The starting design is a 65-residue minibinder that lays its second and third helices against a helical face of its target, a SiaC family regulatory phosphoprotein domain-containing protein from the Bacteroidota/Chlorobiota group.

Target: MIIKKTSGSPYVKLSAEECCFEIKGNSFSNIINEIYEKILTWIDEEMPKIDCAIDCIFKFNVSNSVTYKNILIMMTKFVKLKEQGQKINIIWYYNKDEEDSLAIGEDIEELFNLPVQFIEFE

Starting design: QSEIDEMLKKVRGMPGRNADLAIDLLKDPKDNPDNEERKEIILEIIQKFIKRAEKKKEEKKKKKQ

This is the structural model for those sequences.
Amino acid sequence: MIIKKTSGSPYVKLSAEECCFEIKGNSFSNIINEIYEKILTWIDEEMPKIDCAIDCIFKFNVSNSVTYKNILIMMTKFVKLKEQGQKINIIWYYNKDEEDSLAIGEDIEELFNLPVQFIEFE
Amino acid sequence: QSEIDEMLKKVRGMPGRNADLAIDLLKDPKDNPDNEERKEIILEIIQKFIKRAEKKKEEKKKKKQ
């Protein structure tokens, strides 16, 4: 599944065959609810079939509370998949110019006890 | 006394931005009343916020000793 980015919605690439999970860009427009529903459905239906280790990449420029809510829902699903034997790593890119960018990633690591790699970007 | 009302009391006492997010999350079951799985996920997330806040209070007590 590939979703092209817009000025207010992220690029998304989800592929069980390529062991790829990537969400990047801006995430604040009215359409992001529909995008995240598609992502959550893919996690439920396709991710349990994956046998490989998967690096789940999150790289947000501008985001909002709706995005953060959906991220927390995703992390809850990841914890359940990990309990079932899935090998899931979180790659969290953070922007030093955005005060909350790193803090959100740290919340994920602390709240869900998932392996998180932090990468600074500009 | 609904479970949501009890959680609202706990999250309103939490410091910082996590209280605001947790309150907003508790509105989600009202907006999605037929999705029991989503409700369960939301409540699980809220419990994680509450547990973290309780742990931080306990750590502050130990530092004051």

At the centre, binder Ile41, Ile45 and Phe49 cover a nonpolar patch formed by target Leu72, Ile73, Thr76 and Leu111. Around it, binder Asp28, Glu37 and Glu44 pair with target Lys69, Lys77 and Lys80, respectively, while binder Arg52 pairs with target Asp107 and Glu110.

All structures and binding outcomes here are computer predictions, not measurements. Each round makes replacements in the binder and compares the result with the reference, the best design so far.

## Round 1

Q: With Leu25 to Met, Lys30 to Arg, Lys55 to Arg and Lys63 to Ala, is the binder predicted to hold the target more tightly than the starting design does?

A: Yes, more tightly, and this variant becomes the reference. Met25 rests against target Lys69 as leucine did, and positions 30 and 63 stay off the interface. Arg55 gains a salt bridge to target Glu110, a plausible source of the improvement, though no replacement is tested alone.

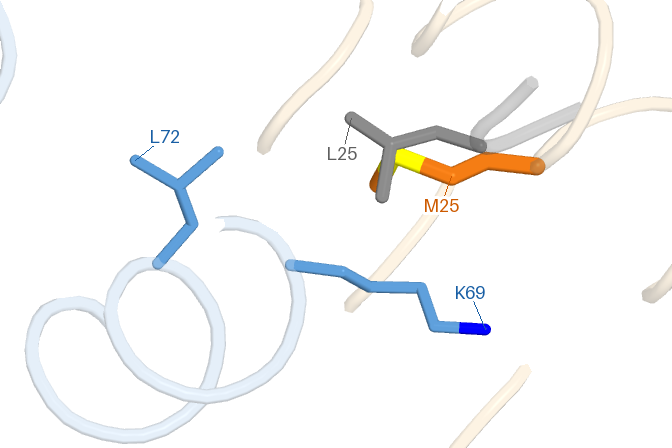
Leu25 to Met beside target Lys69 and Leu72, with the old side chain gray, the new one orange and target residues blue. These views use one predicted model apiece and draw its polar contacts as dashes; the text counts only contacts that most of the models share.

## Round 2

Q: What do Ile45 to Thr and Arg52 to Gln do to predicted binding?

A: They weaken it greatly, so the reference stands. Ile45 touches target Leu72 and Ile73; the smaller, polar threonine loses Ile73 and hydrogen-bonds to target Thr76. Gln52 turns the salt bridges with target Asp107 and Glu110 into hydrogen bonds. Poorer nonpolar packing may be responsible, but the two effects are not separated.

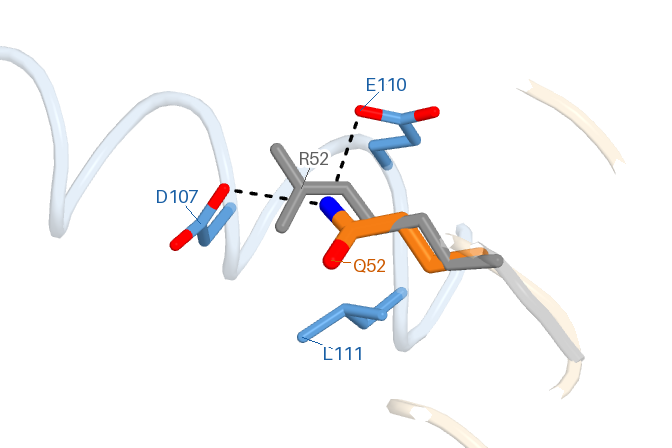
Arg52 to Gln beside target Asp107, Glu110 and Leu111.

## Round 3

Q: Pick the word for predicted binding after Ile41 to Phe: stronger or weaker?

A: Weaker, by a wide margin, and the replacement is dropped. Ile41 fits against target Ile73 and Thr76, whereas the variant cannot be placed reliably on the target. The rigid ring is probably too bulky for this spot.

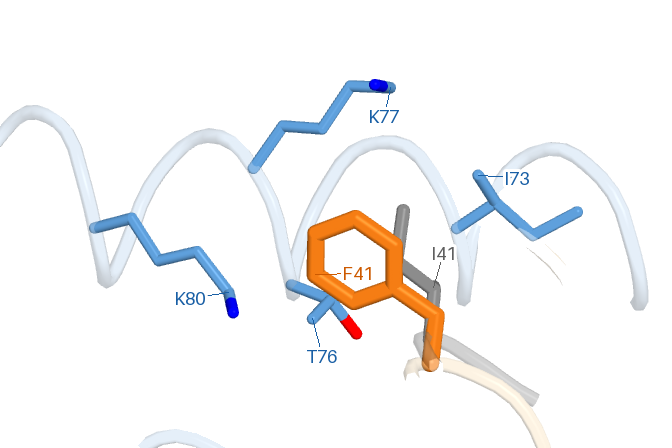
Ile41 to Phe, laid onto the earlier pose, with target Ile73, Thr76, Lys77 and Lys80.

## Round 4

Q: Which better describes the variant with Pro29 to Val and Lys56 to Arg: a stronger predicted binder than the reference, or a weaker one?

A: A stronger one, and both replacements are kept. Lys56 only grazes target Glu110, but arginine, with its long reach and broad charged tip, forms a salt bridge there. Position 29 stays clear of the target, although removing proline could steady helix 2. Either might contribute.

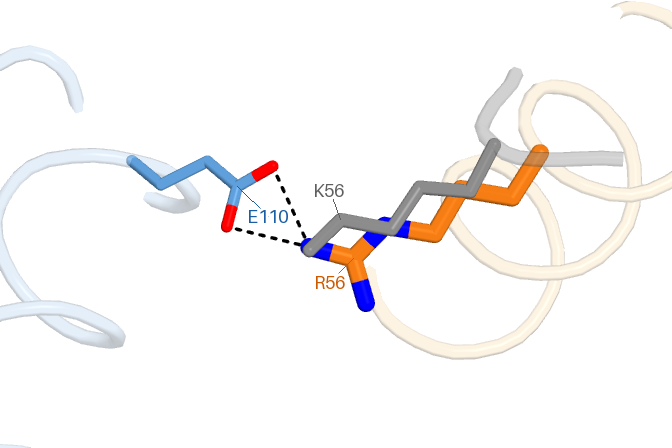
Lys56 to Arg beside target Glu110.

## Round 5

Q: Do Leu21 to Ala, Met25 to Val and Arg38 to His give tighter predicted binding than the reference?

A: No, it is far weaker, and all three are discarded. In the reference, Leu21 and Met25 lean on target Tyr68 and Lys69, respectively, and Arg38 lies near that lysine's positive charge. The variant has no dependable pose. Shortening both nonpolar side chains may leave helix 2 poorly supported.

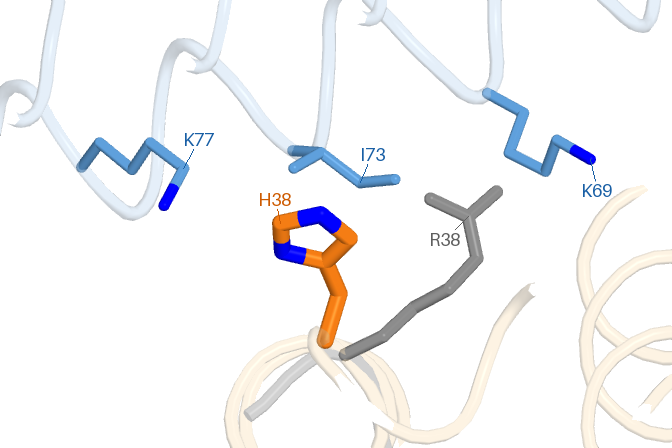
Arg38 to His, laid onto the earlier pose, with target Lys69, Ile73 and Lys77.

## Round 6

Q: What does Asp28 to Glu do to modelled binding?

A: It strengthens binding, giving a new reference. Both acids on helix 2 form a salt bridge with target Lys69, and binder Asn18 now hydrogen-bonds to target Tyr68. Glutamate's extra carbon may let the charges meet more comfortably, and it generally suits helices better than aspartate.

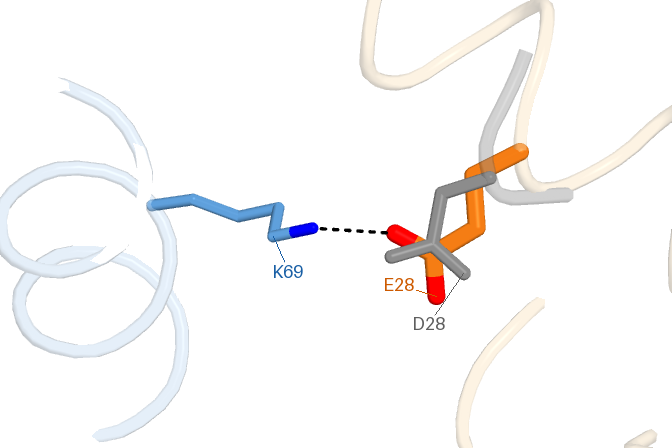
Asp28 to Glu beside target Lys69.

## Round 7

Q: Is predicted binding stronger or weaker after Lys60 to Ala?

A: Neither; it is about equal, and the reference stays. Position 60, late in helix 3, has no lasting contact with the target as either residue, so there seems little to gain or lose.

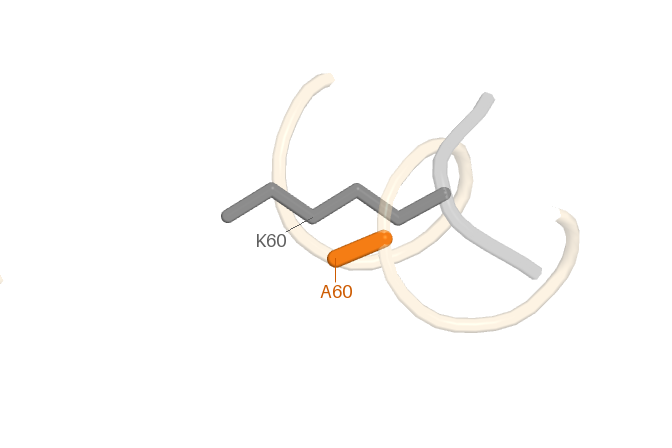
Lys60 to Ala, with no target residue close enough to draw.

## Round 8

Q: Does Leu21 to Val make a stronger predicted binder or a weaker one?

A: Neither; it is equivalent, so leucine remains. Valine keeps the contacts with target Tyr68 and Lys69 and adds Leu72. Binder Arg17 settles against target Tyr68 and Ile104, and binder Asp24 pairs with target Lys69. Extra contacts evidently need not bring a net gain.

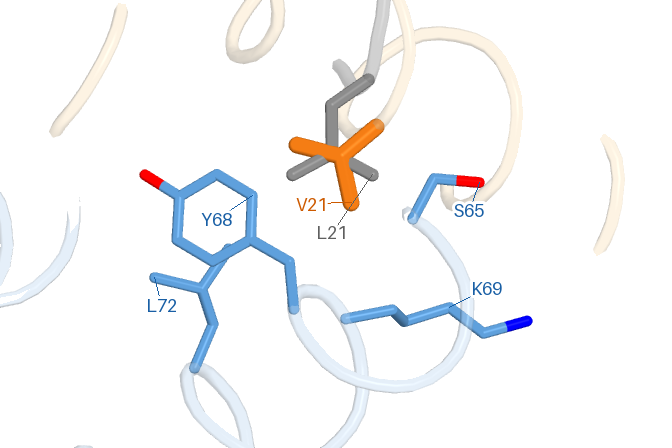
Leu21 to Val among target Ser65, Tyr68, Lys69 and Leu72.

## Round 9

Q: Is the Asp34 to Leu variant expected to bind more tightly than the reference?

A: No, binding is essentially unchanged, and leucine is not adopted. This loop position stays off the target in both forms. Binder Arg38 trades its proximity to target Lys69 for a salt bridge with the target's Glu37, without apparent benefit.

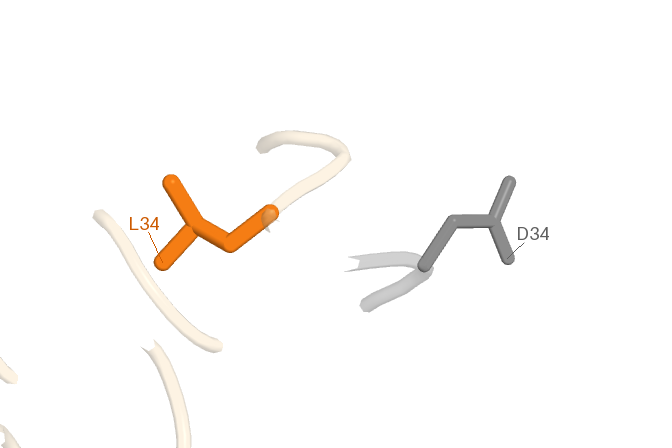
Asp34 to Leu, with the old binder laid onto the new pose and no target residue near enough to draw.

## Round 10

Q: How does Phe49 to Leu affect predicted binding?

A: It weakens binding, so phenylalanine stays. The ring spans target Leu72 and Leu111, while leucine reaches only Leu111. Binder Asn18 also loses its hydrogen bond to target Tyr68. Being nonpolar seems insufficient here without the size to bridge the patch.

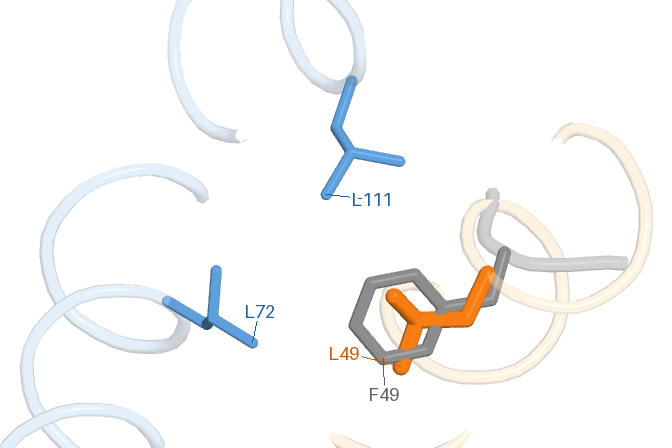
Phe49 to Leu beside target Leu72 and Leu111.

## Round 11

Q: Stronger or weaker: what is the prediction for Glu28 to Asp, Ile41 to Ser, Ile45 to Ser and Arg52 to Asn?

A: Much weaker, and none is kept. No trustworthy pose emerges. The serines remove the nonpolar bulk that covers target Leu72, Ile73 and Thr76, a likely cause, though the shorter side chains at 28 and 52 may also matter.

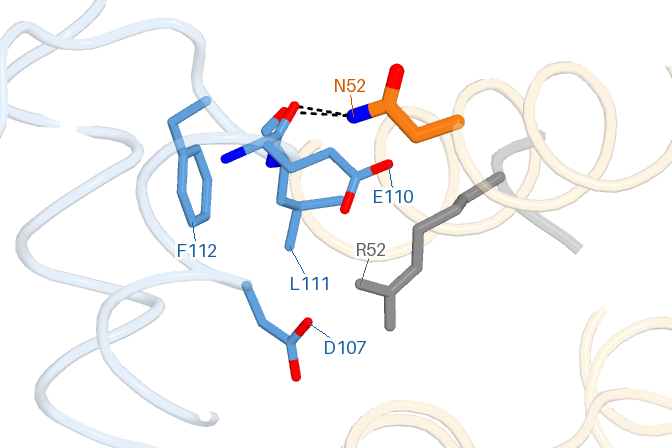
Arg52 to Asn with target Asp107, Glu110, Leu111 and Phe112.

## Round 12

Q: Do Glu28 to Asp, Glu37 to Ser, Glu44 to Gln and Arg52 to Gln yield a stronger predicted binder or a weaker one?

A: A weaker one, leaving the reference in place. Binder positions 28, 37 and 44 lose their salt bridges to target Lys69, Lys77 and Lys80, which probably hurts. Gln52 again hydrogen-bonds to target Asp107 and Glu110, and binder Arg56 gains a bridge to Asp107. The decline is milder than in round 2, hinting that Thr45 was costly there.

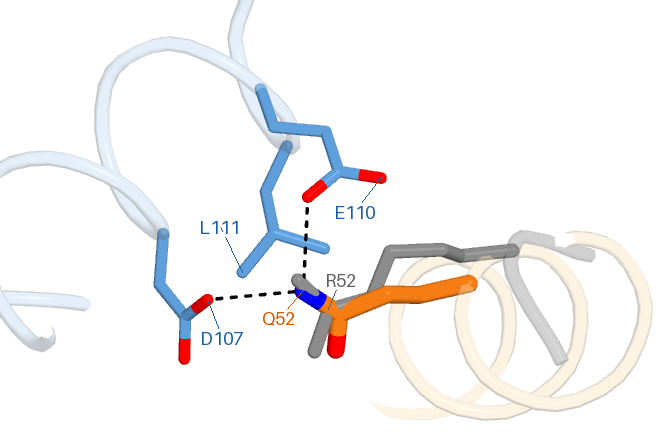
Arg52 to Gln with target Asp107, Glu110 and Leu111.

## Round 13

Q: With Lys9 to Arg, Phe49 to Leu and Lys62 to Ala, is binding predicted to tighten?

A: No, it is weaker, and the set is dropped. Positions 9 and 62 remain away from the target, while Leu49 again loses target Leu72. Since that replacement alone gives a similar decline in round 10, it is the likely cause.

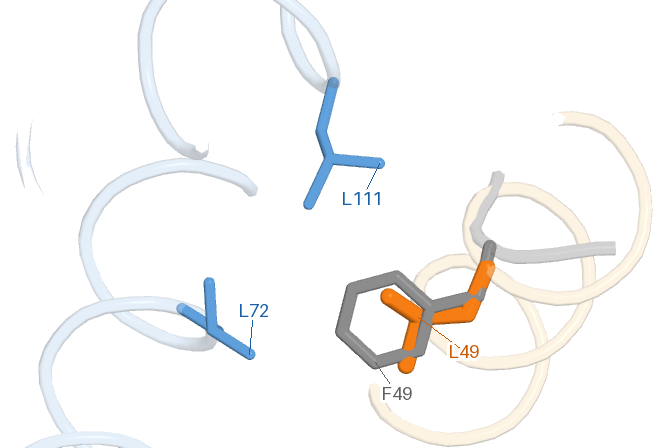
Phe49 to Leu with target Leu72 and Leu111.

## Round 14

Q: What does Phe49 to Gln do to computed binding?

A: It weakens binding sharply and is not kept. Like leucine, glutamine touches target Leu111 and misses Leu72. It also brings a polar amide to a greasy surface, which may explain the steeper fall.

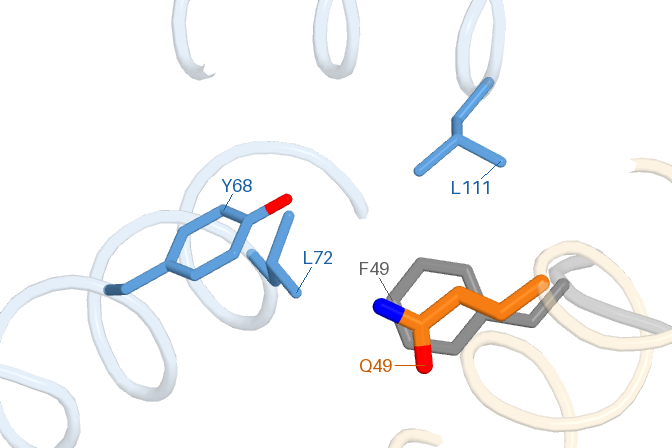
Phe49 to Gln among target Tyr68, Leu72 and Leu111.

## Round 15

Q: Which word fits predicted binding after Ile45 to Met, stronger or weaker?

A: Weaker, and markedly so; isoleucine stays. The binder adopts a different pose, with Met45 keeping target Leu72 but leaving Ile73 for Ile104, Asp107 and Leu111. Isoleucine's compact, branched shape appears to seat the helix in a way flexible methionine cannot.

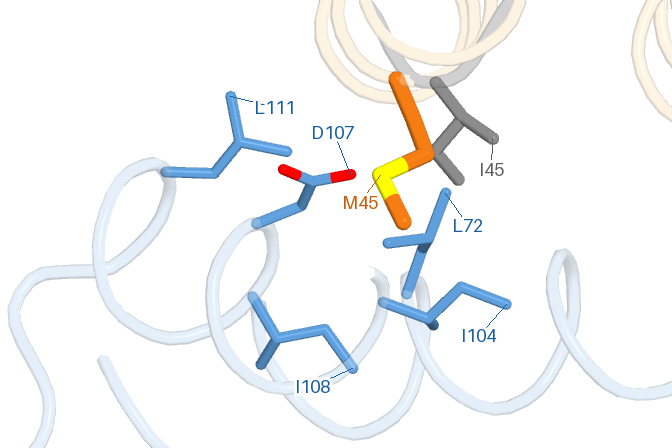
Ile45 to Met, with the old binder laid onto the new pose, among target Leu72, Ile104, Asp107, Ile108 and Leu111.

## Round 16

Q: Is the variant with Ile41 to Glu, Lys48 to Arg and Arg52 to Ala a stronger predicted binder or a weaker one?

A: A far weaker one, so the reference holds. The pose changes and all three positions leave the target, including 48, where lysine lay against target Leu111 and Phe112. A charge facing target Ile73 and Thr76 is a plausible culprit, but it is not isolated.

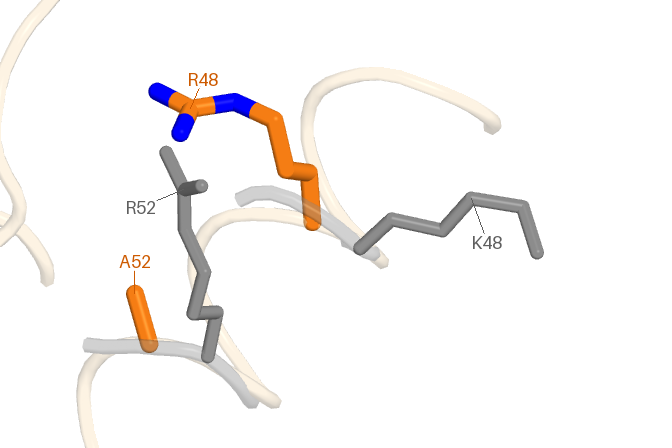
Arg52 to Ala and Lys48 to Arg, with the old binder laid onto the new pose and no target residue within drawing range.

## Round 17

Q: Do Gln1 to Ser, Ile42 to Leu and Arg52 to Leu tighten predicted binding?

A: Yes, and this variant becomes the reference. Ser1 stays off the target, but Leu42 reaches target Ile73, which Ile42 did not. Leu52 gives up arginine's salt bridges yet still lies against target Glu110 and Leu111. Binder Arg56 now pairs with target Asp107, and binder Asp24 with target Lys69. Wider nonpolar coverage may help, with Arg56 taking over the charge pairing, though the credit cannot be divided.

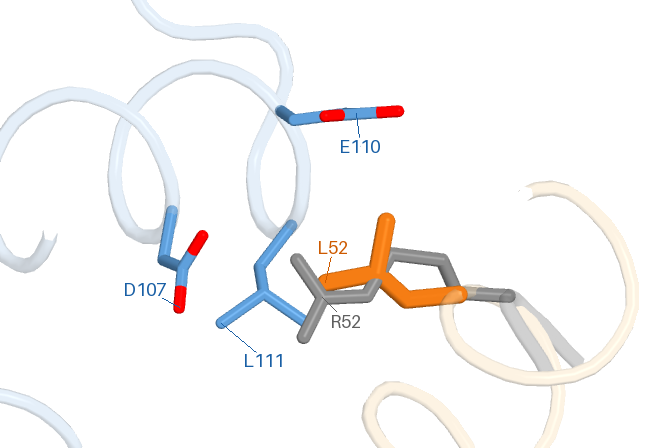
Arg52 to Leu beside target Asp107, Glu110 and Leu111.

## Round 18

Q: What do Leu21 to Gln, Glu44 to Gln, Ile45 to Val and Phe49 to Tyr do to predicted binding?

A: They weaken it severely, and all are discarded. Gln21 only brushes target Tyr68 and its neighbours, Gln44 loses the bridge to target Lys80, and Val45 loses target Ile73. Tyr49 keeps the ring's contacts but adds a hydroxyl. Several losses probably add up.

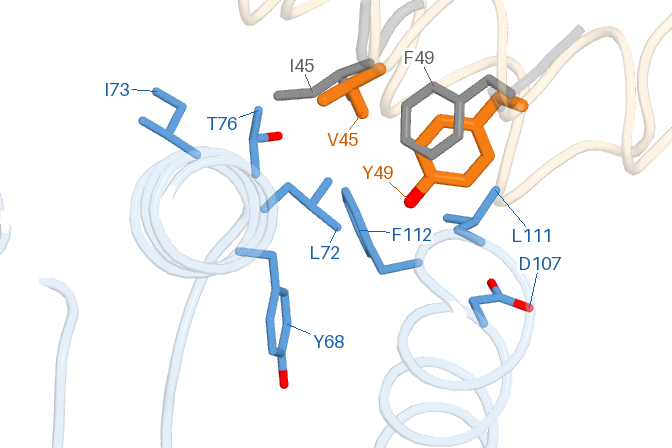
Phe49 to Tyr and Ile45 to Val, with target residues including Leu72, Ile73, Thr76 and Leu111.

## Round 19

Q: After Lys9 to Arg and Gln47 to Arg, is predicted binding stronger or weaker?

A: Neither; it is about level, and the reference is retained. Neither position engages the target before or after. Binder Arg17 loses its salt bridge to target Asp107, at no evident cost.

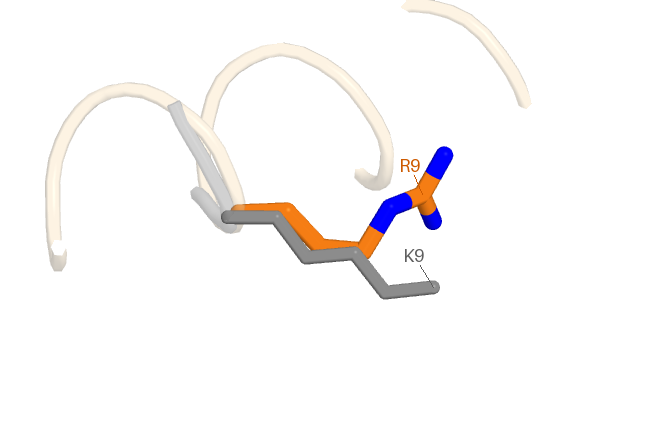
Lys9 to Arg, with no target residue close enough to show.

## What this target wants

The best design comes from round 17 and carries the replacements of rounds 1, 4, 6 and 17. It is predicted to bind far more strongly than the start, with a confidently modelled interface.

Final design: SSEIDEMLKKVRGMPGRNADLAIDMLKEVRDNPDNEERKEILLEIIQKFIKLAERRKEEKKKAKQ

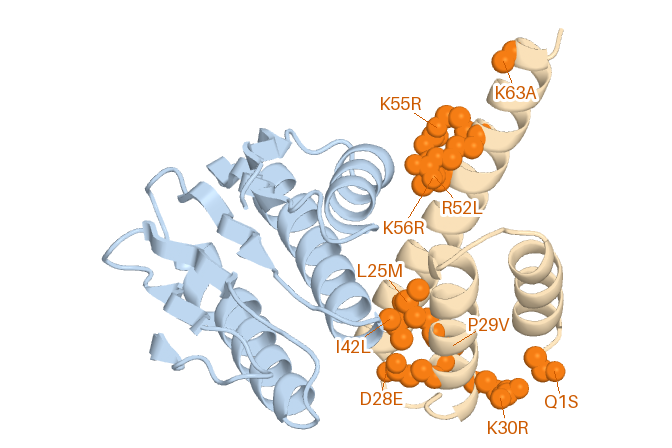
The final complex, with the target pale blue, the binder pale orange and side chains that differ from the start as orange spheres.

The predictions favor a closely fitted nonpolar centre on helix 3: binder Ile41 against target Ile73 and Thr76, Ile45 against target Leu72 and Ile73, and Phe49 across target Leu72 and Leu111. Binder Leu42 and Leu52 extend this surface in the best design, although neither is tested alone. On helix 2, position 21 accepts leucine or valine beside target Tyr68.

Around the rim, they favor complementary charges. Binder Glu28, preferred over aspartate, meets target Lys69, and binder Glu37 and Glu44 meet target Lys77 and Lys80. Binder Arg55 and Arg56 face the acidic edge at target Asp107 and Glu110, so position 52 need not be charged.

They disfavor a bulky ring at 41, methionine at 45 and a smaller or polar residue at 49. Combinations that shrink the central isoleucines, make them polar or strip the rim's acids also fare poorly, while replacements made only at positions away from the target change little.